# Tuning a minibinder against a DksA/TraR zinc finger protein

The target is a zinc finger DksA/TraR C4-type domain-containing protein from the unclassified Parcubacteria group.

Target sequence: MTPEQLEQFKKILAEEKSRIEKELSEIGQKNPKIEGNFNVRFPQYGQGKDENAQEVTEFEKNKALEASLEKRLNEIIETLKKIEKDGYGICQNCSSEIEKPRLKAMPTAALCSSCAKKI

Starting minibinder: QFIEELKEEIKAFAREQLRAGKELTVFSIGEEYAKLYPDLSAAIIRLVNDEAFIQEYYEIMIEQ

Modelled complex:
Amino acid sequence: MTPEQLEQFKKILAEEKSRIEKELSEIGQKNPKIEGNFNVRFPQYGQGKDENAQEVTEFEKNKALEASLEKRLNEIIETLKKIEKDGYGICQNCSSEIEKPRLKAMPTAALCSSCAKKI
Amino acid sequence: QFIEELKEEIKAFAREQLRAGKELTVFSIGEEYAKLYPDLSAAIIRLVNDEAFIQEYYEIMIEQ
């Protein structure tokens, strides 16, 4: 991988990180002690039992969304660390080089396409 | 069935972007598509984080 390609991936990852952090801030609050960790706000509607059921459903939807975004954010953080430490682009399962098109599709990929299909 | 239709629509959108010379990540494709259909944003975000869909997107990237 050329230094130019590596820098391109760093830029893409930094931009994705910023966008994910913005999305997470809209549904929760950043944990000031743990990077990449957020707490989802519980939505508040009326005090009735039926309104509480709606609030629980929306809260669970936002928790699932938050979990997906937080997982993605943490993958970006770990990938940026690999770029700095000379481990980027190596499959964690078989130690083969990860296919360049897979890295272009998903710069945080930790597994080659063959190993990713096994899970 | 709604998720399968969404998958096919996002894949069609991705092929259009590739024909236009844009090599976007799976997440960036999801973000661009969510701009067109904001009410689907949560479903799109979940989908682009699903490993099965990411593999399908990778296959689109190598079809060229």

All structures and binding effects here are computed estimates, and none has been tested in the lab.

## Step 1: E51D

The E51D variant's predicted affinity is about the same as that of the starting design, our baseline. In the binder's fourth helix, E51 forms a salt bridge with target R102. The shorter aspartate pairs with target K71 and R72 in a shifted pose, while binder I45 loses target L65 and L69. The acid finds new partners for no net gain, so E51 stays.

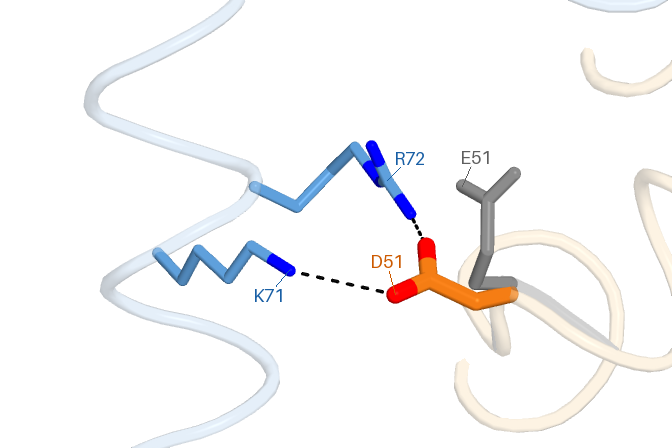
E51D near target K71 and R72, with the old binder laid onto the new pose, the old side chain in gray, the new one in orange and target residues in blue. Here and below, any dashes link polar atoms that lie close in one sampled model; the text follows the consensus of the predictions, so the two can differ.

## Step 2: E51Q + I54Y

This variant is predicted to perform worse than the baseline and is dropped. Glutamine removes the charge that pairs with target R102, and tyrosine puts a bulky ring where I54 rests against target M106. Either could hurt, but the variant has no reliable modeled pose and the two effects cannot be separated.

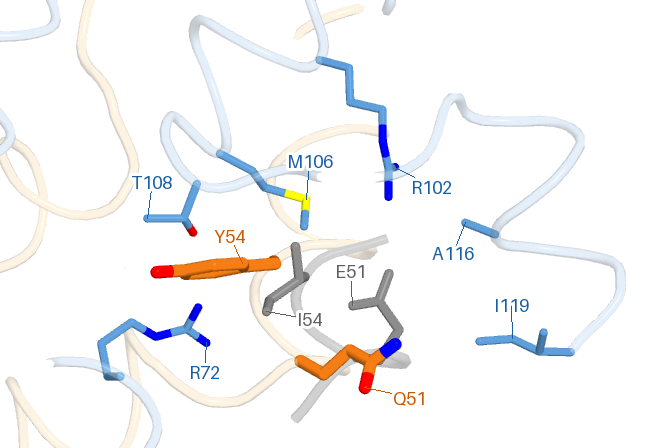
E51Q + I54Y with target R72, R102, M106, T108, A116 and I119.

## Step 3: A42E

Versus the baseline, A42E is predicted to be about an equally good binder. A42, in the third helix, only grazes target L65. Glutamate brushes target K61 instead, without forming a salt bridge. A nearby opposite charge seems not to be enough, and alanine stays.

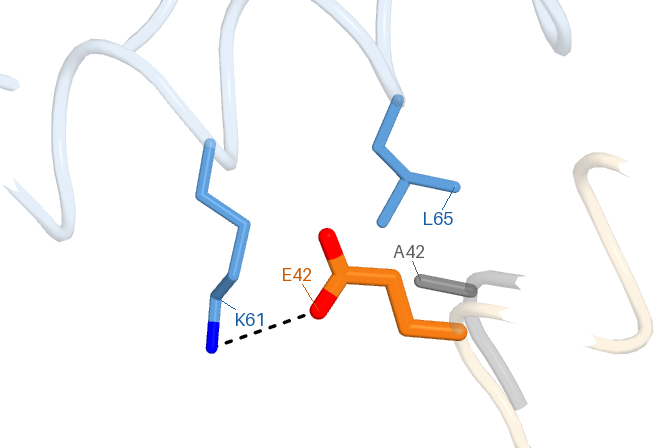
A42E beside target K61 and L65.

## Step 4: V26I

With V26I, computed affinity is essentially unchanged. Binder V26, in the second helix, hydrogen-bonds to target A105 backbone to backbone. Isoleucine keeps that bond, which plausibly explains why the extra carbon is tolerated. The pose shifts and trades some contacts elsewhere, and valine is retained.

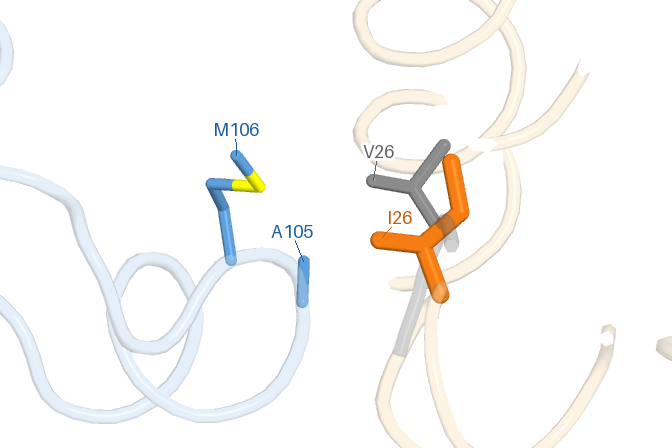
V26I with target A105 and M106.

## Step 5: E59N

In the model, E59N performs on par with the baseline. Neither side chain at this fourth-helix position makes steady contact with the target, so the charge appears to matter little. The pose does move, but the substitution is not kept.

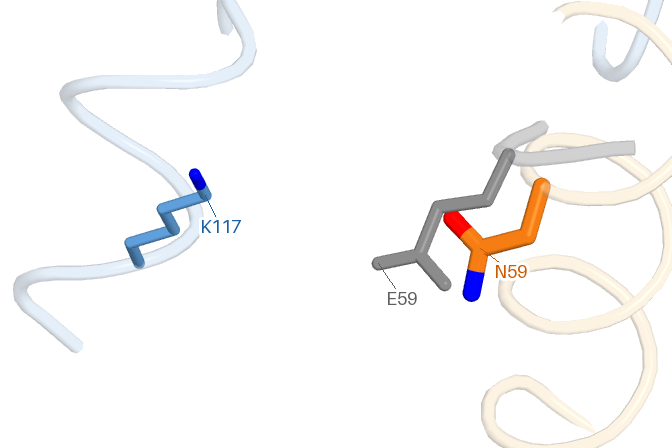
E59N and target K117.

## Step 6: S28Y + I62V

This pair is predicted to bind about as well as the baseline. Binder S28 lies at the fringe of target E16 and R19, and I62 leans on target P101. The substitutions enlarge the first and trim the second, but the resulting pose is too uncertain to show how either fits. Neither is carried forward.

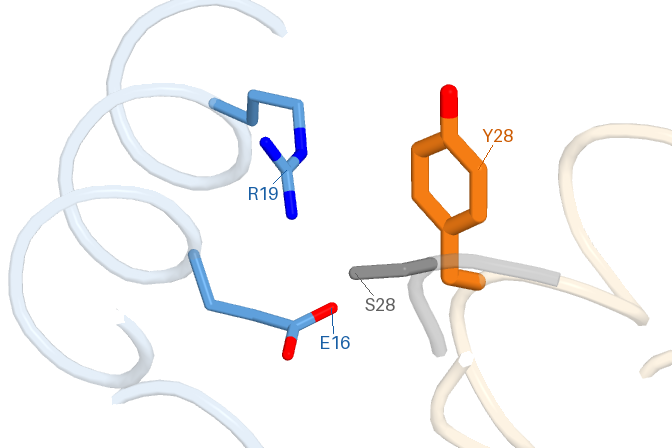
S28Y near target E16 and R19.

## Step 7: Y57F

Modeled affinity for Y57F is level with the baseline. Both rings sit against target A105 from the fourth helix, suggesting that the hydroxyl is dispensable. As the pose shifts, binder F27 reaches target P107 and binder T25 loses its hydrogen bond to target E16. Y57 remains.

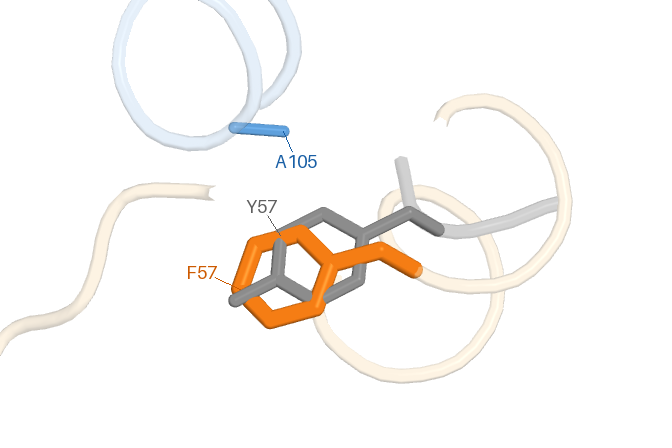
Y57F against target A105.

## Step 8: F27L

Against the target, F27L is expected to match the baseline. In the second helix, F27 lies against target R72, while leucine touches E16 and I20 as well. Elsewhere, binder Q55 loses its hydrogen bond to target R102. A nonaromatic hydrophobe apparently serves here too, but with no advantage, F27 stays.

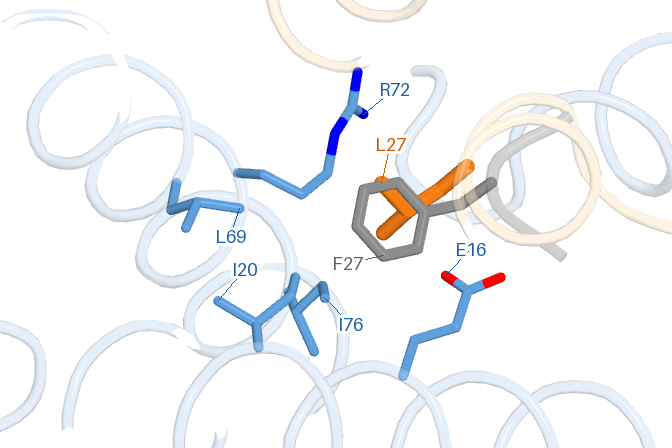
F27L among target E16, I20, L69, R72 and I76.

## Step 9: E31S

E31S is predicted to be neither a stronger nor a weaker binder. E31, also in the second helix, lies along target R19 and forms a salt bridge with it, whereas serine hardly reaches it. A new bridge from binder E51 to target K71 may compensate, or the exposed original may be worth little. The baseline is unchanged.

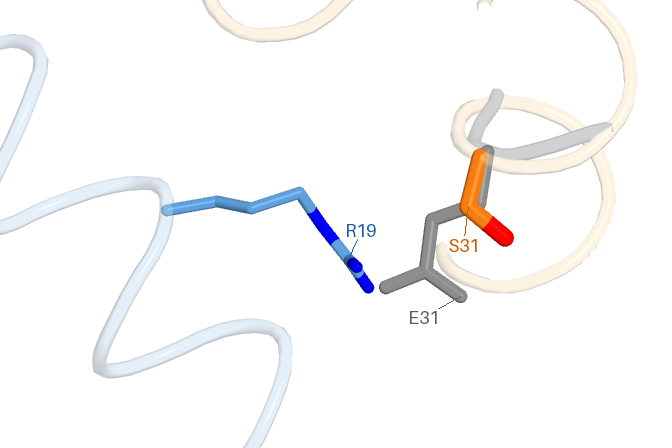
E31S near target R19, with the old binder laid onto the new pose.

## Step 10: R46V

The computed affinity of R46V is about that of the baseline. R46, in the third helix, just skims target S68. Valine makes a nonpolar contact with target L65, but the hydrogen bond from binder T25 to target E16 disappears, as does the contact of binder Y58 with target S113. The changes may cancel, and R46 stays.

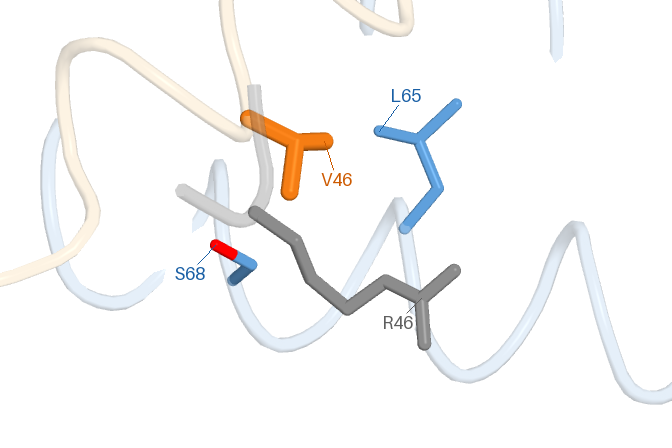
R46V with target L65 and S68.

## Step 11: F27Y + I54P

The prediction has this variant performing worse than the baseline, so it is discarded. Tyrosine adds a hydroxyl to the ring that meets target R72. Proline replaces the isoleucine touching target M106 and, lacking a backbone NH, could disrupt the fourth helix. That makes it a plausible suspect, but there is no trustworthy pose and neither substitution is tested alone.

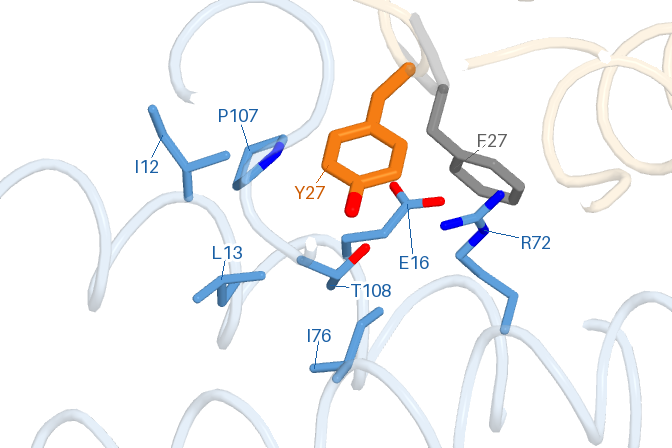
F27Y with target I12, L13, E16, R72, I76, P107 and T108.

## Step 12: N49Q + I62G

Versus the baseline, N49Q + I62G is predicted to be a far stronger binder. N49, in the third helix, only brushes target S68, K71 and R72. Glutamine, one carbon longer, hydrogen-bonds to the backbone of S68. In the fourth helix, glycine gives up I62's contact with target P101.

Binder S41 and A42 now settle against target L65, and A42 also meets A64. Among the losses is the salt bridge from binder E23 to target K104. Better seating of the third helix may explain the gain, though neither substitution can take sole credit. Both enter the new baseline.

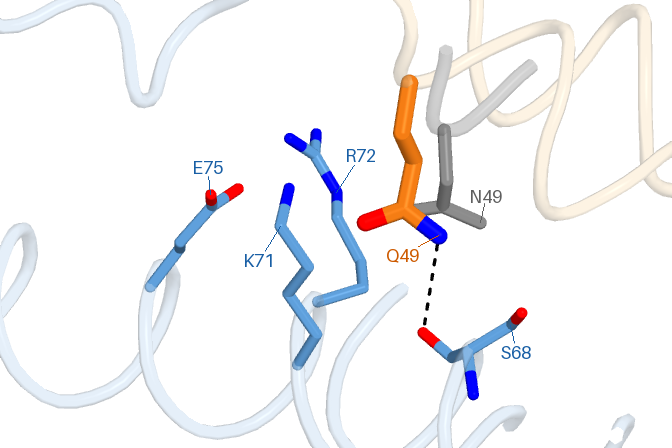
N49Q with target S68, K71, R72 and E75.

## Step 13: Q49N + Y57L

Predicted affinity for this variant is far lower than the baseline's. Asparagine shortens the side chain that reaches the backbone of target S68, and leucine removes the ring over target A105. Either loss could matter, and no dependable pose is available to distinguish them. Q49 and Y57 both stay.

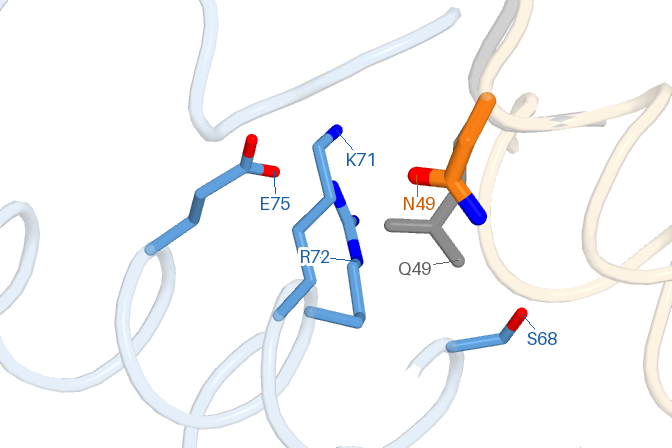
Q49N with target S68, K71, R72 and E75, the variant laid onto the earlier design's pose.

## Step 14: Y58M

Y58M is predicted to perform far better than the baseline. In the fourth helix, Y58 contacts target P101 and R102. Methionine keeps only R102, and binder Q55 loses a hydrogen bond to the backbone of target S113, so the contacts alone do not explain the gain. Perhaps a slim, flexible chain fits along the arginine more easily than a rigid ring. M58 joins the baseline.

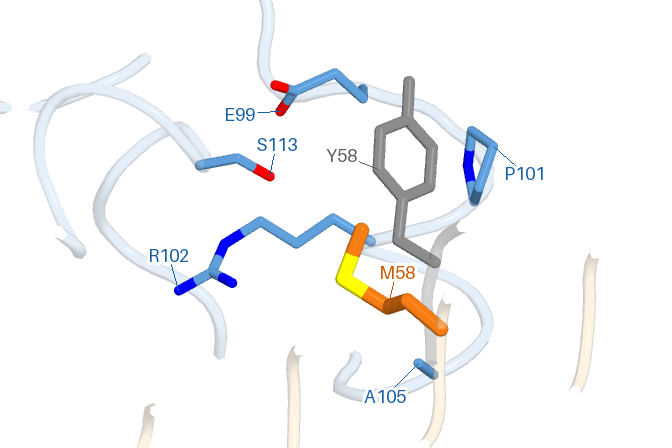
Y58M with target E99, P101, R102, A105 and S113.

## Step 15: S28R + S41K

This pair is expected to bind about as well as the baseline. Binder S28 now hydrogen-bonds to target R19, and arginine replaces that bond with packing that brings two positive charges close. In the third helix, K41 keeps serine's contact with target L65 and adds a salt bridge to target E23. Binder T25, A42 and I45 lose contacts, and neither substitution is kept.

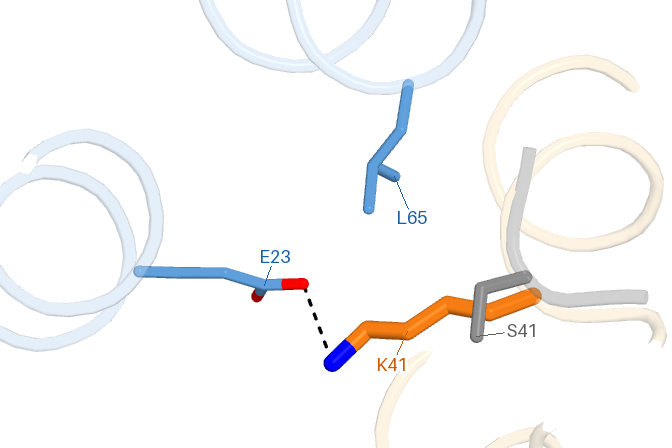
S41K with target E23 and L65.

## Step 16: V26I + M58Y

Modeled affinity for V26I + M58Y falls far below the baseline. I26 preserves the backbone bond to target A105 and also touches M106. Y58 meets target P101 instead of R102, while binder S41 and I45 lose target L65. Since V26I was neutral in an earlier background and Y58M helped greatly on its own, restoring tyrosine is the likelier cause. Both are rejected.

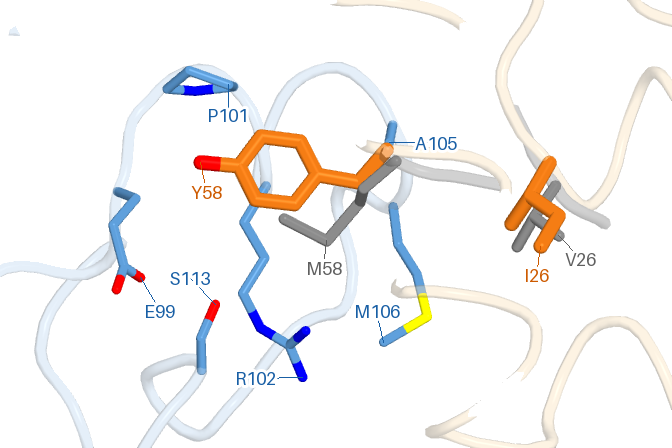
V26I + M58Y with target E99, P101, R102, A105, M106 and S113.

## Step 17: S41K

Alone, S41K is predicted to perform on par with the baseline. Lysine again touches target L65 and forms a salt bridge with target E23, while binder A42 loses target A64 and binder I45 loses target S68. The bridge may simply be offset by looser packing along the third helix. S41 stays.

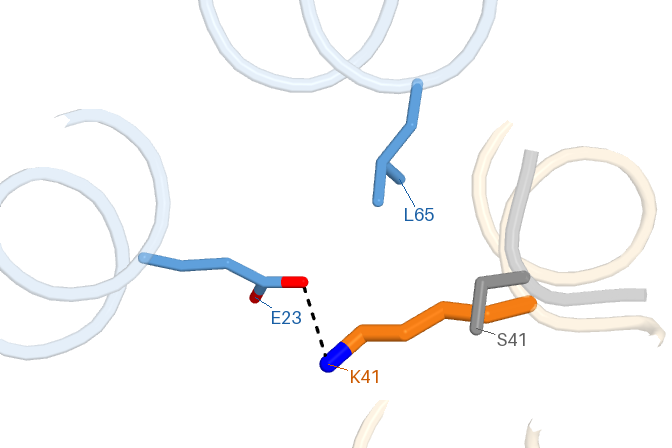
S41K alongside target E23 and L65.

## What the target wants from a binder

The best design is the one from step 14, carrying N49Q + Y58M + I62G. It has a confidently modeled interface and is predicted to bind far better than the start.

Final sequence: QFIEELKEEIKAFAREQLRAGKELTVFSIGEEYAKLYPDLSAAIIRLVQDEAFIQEYMEIMGEQ

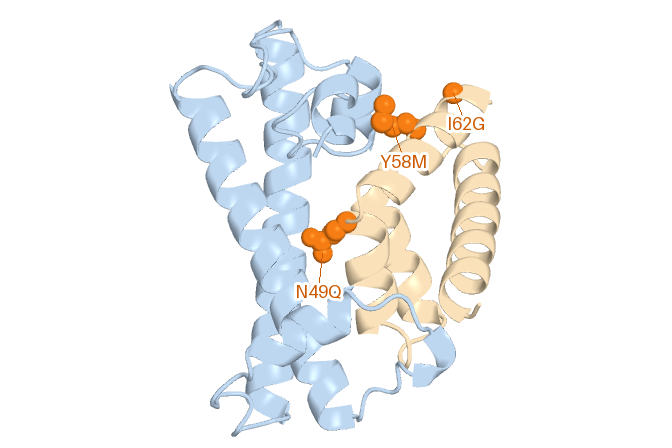
The final complex, with the target in pale blue, the binder in pale orange and the side chains that differ from the start as orange spheres.

In the binder's fourth helix, the predictions most clearly favor methionine over tyrosine at 58, against target R102. Binder I54, Y57 and M61 provide nonpolar cover for target M106, A105 and K104, with either tyrosine or phenylalanine acceptable at 57. An acid at 51 pairs with the target's basic residues.

In the third helix, they favor glutamine at 49, reaching the backbone of target S68, together with glycine at 62 in the fourth. Small S41 and A42 join I45 around target L65. In and just before the second helix, binder T25, S28 and E31 make polar contacts with target E16 and R19, although E31 looks replaceable. Position 26 bonds to target A105 through its backbone, and 27 suits phenylalanine or leucine near target I20 and R72.

The models argue against tyrosine at 58 and, with less certainty about which substitution is responsible, against E51Q + I54Y, F27Y + I54P and Q49N + Y57L. Adding charges at the rim brings no predicted benefit, and fit appears to matter more than the number of contacts.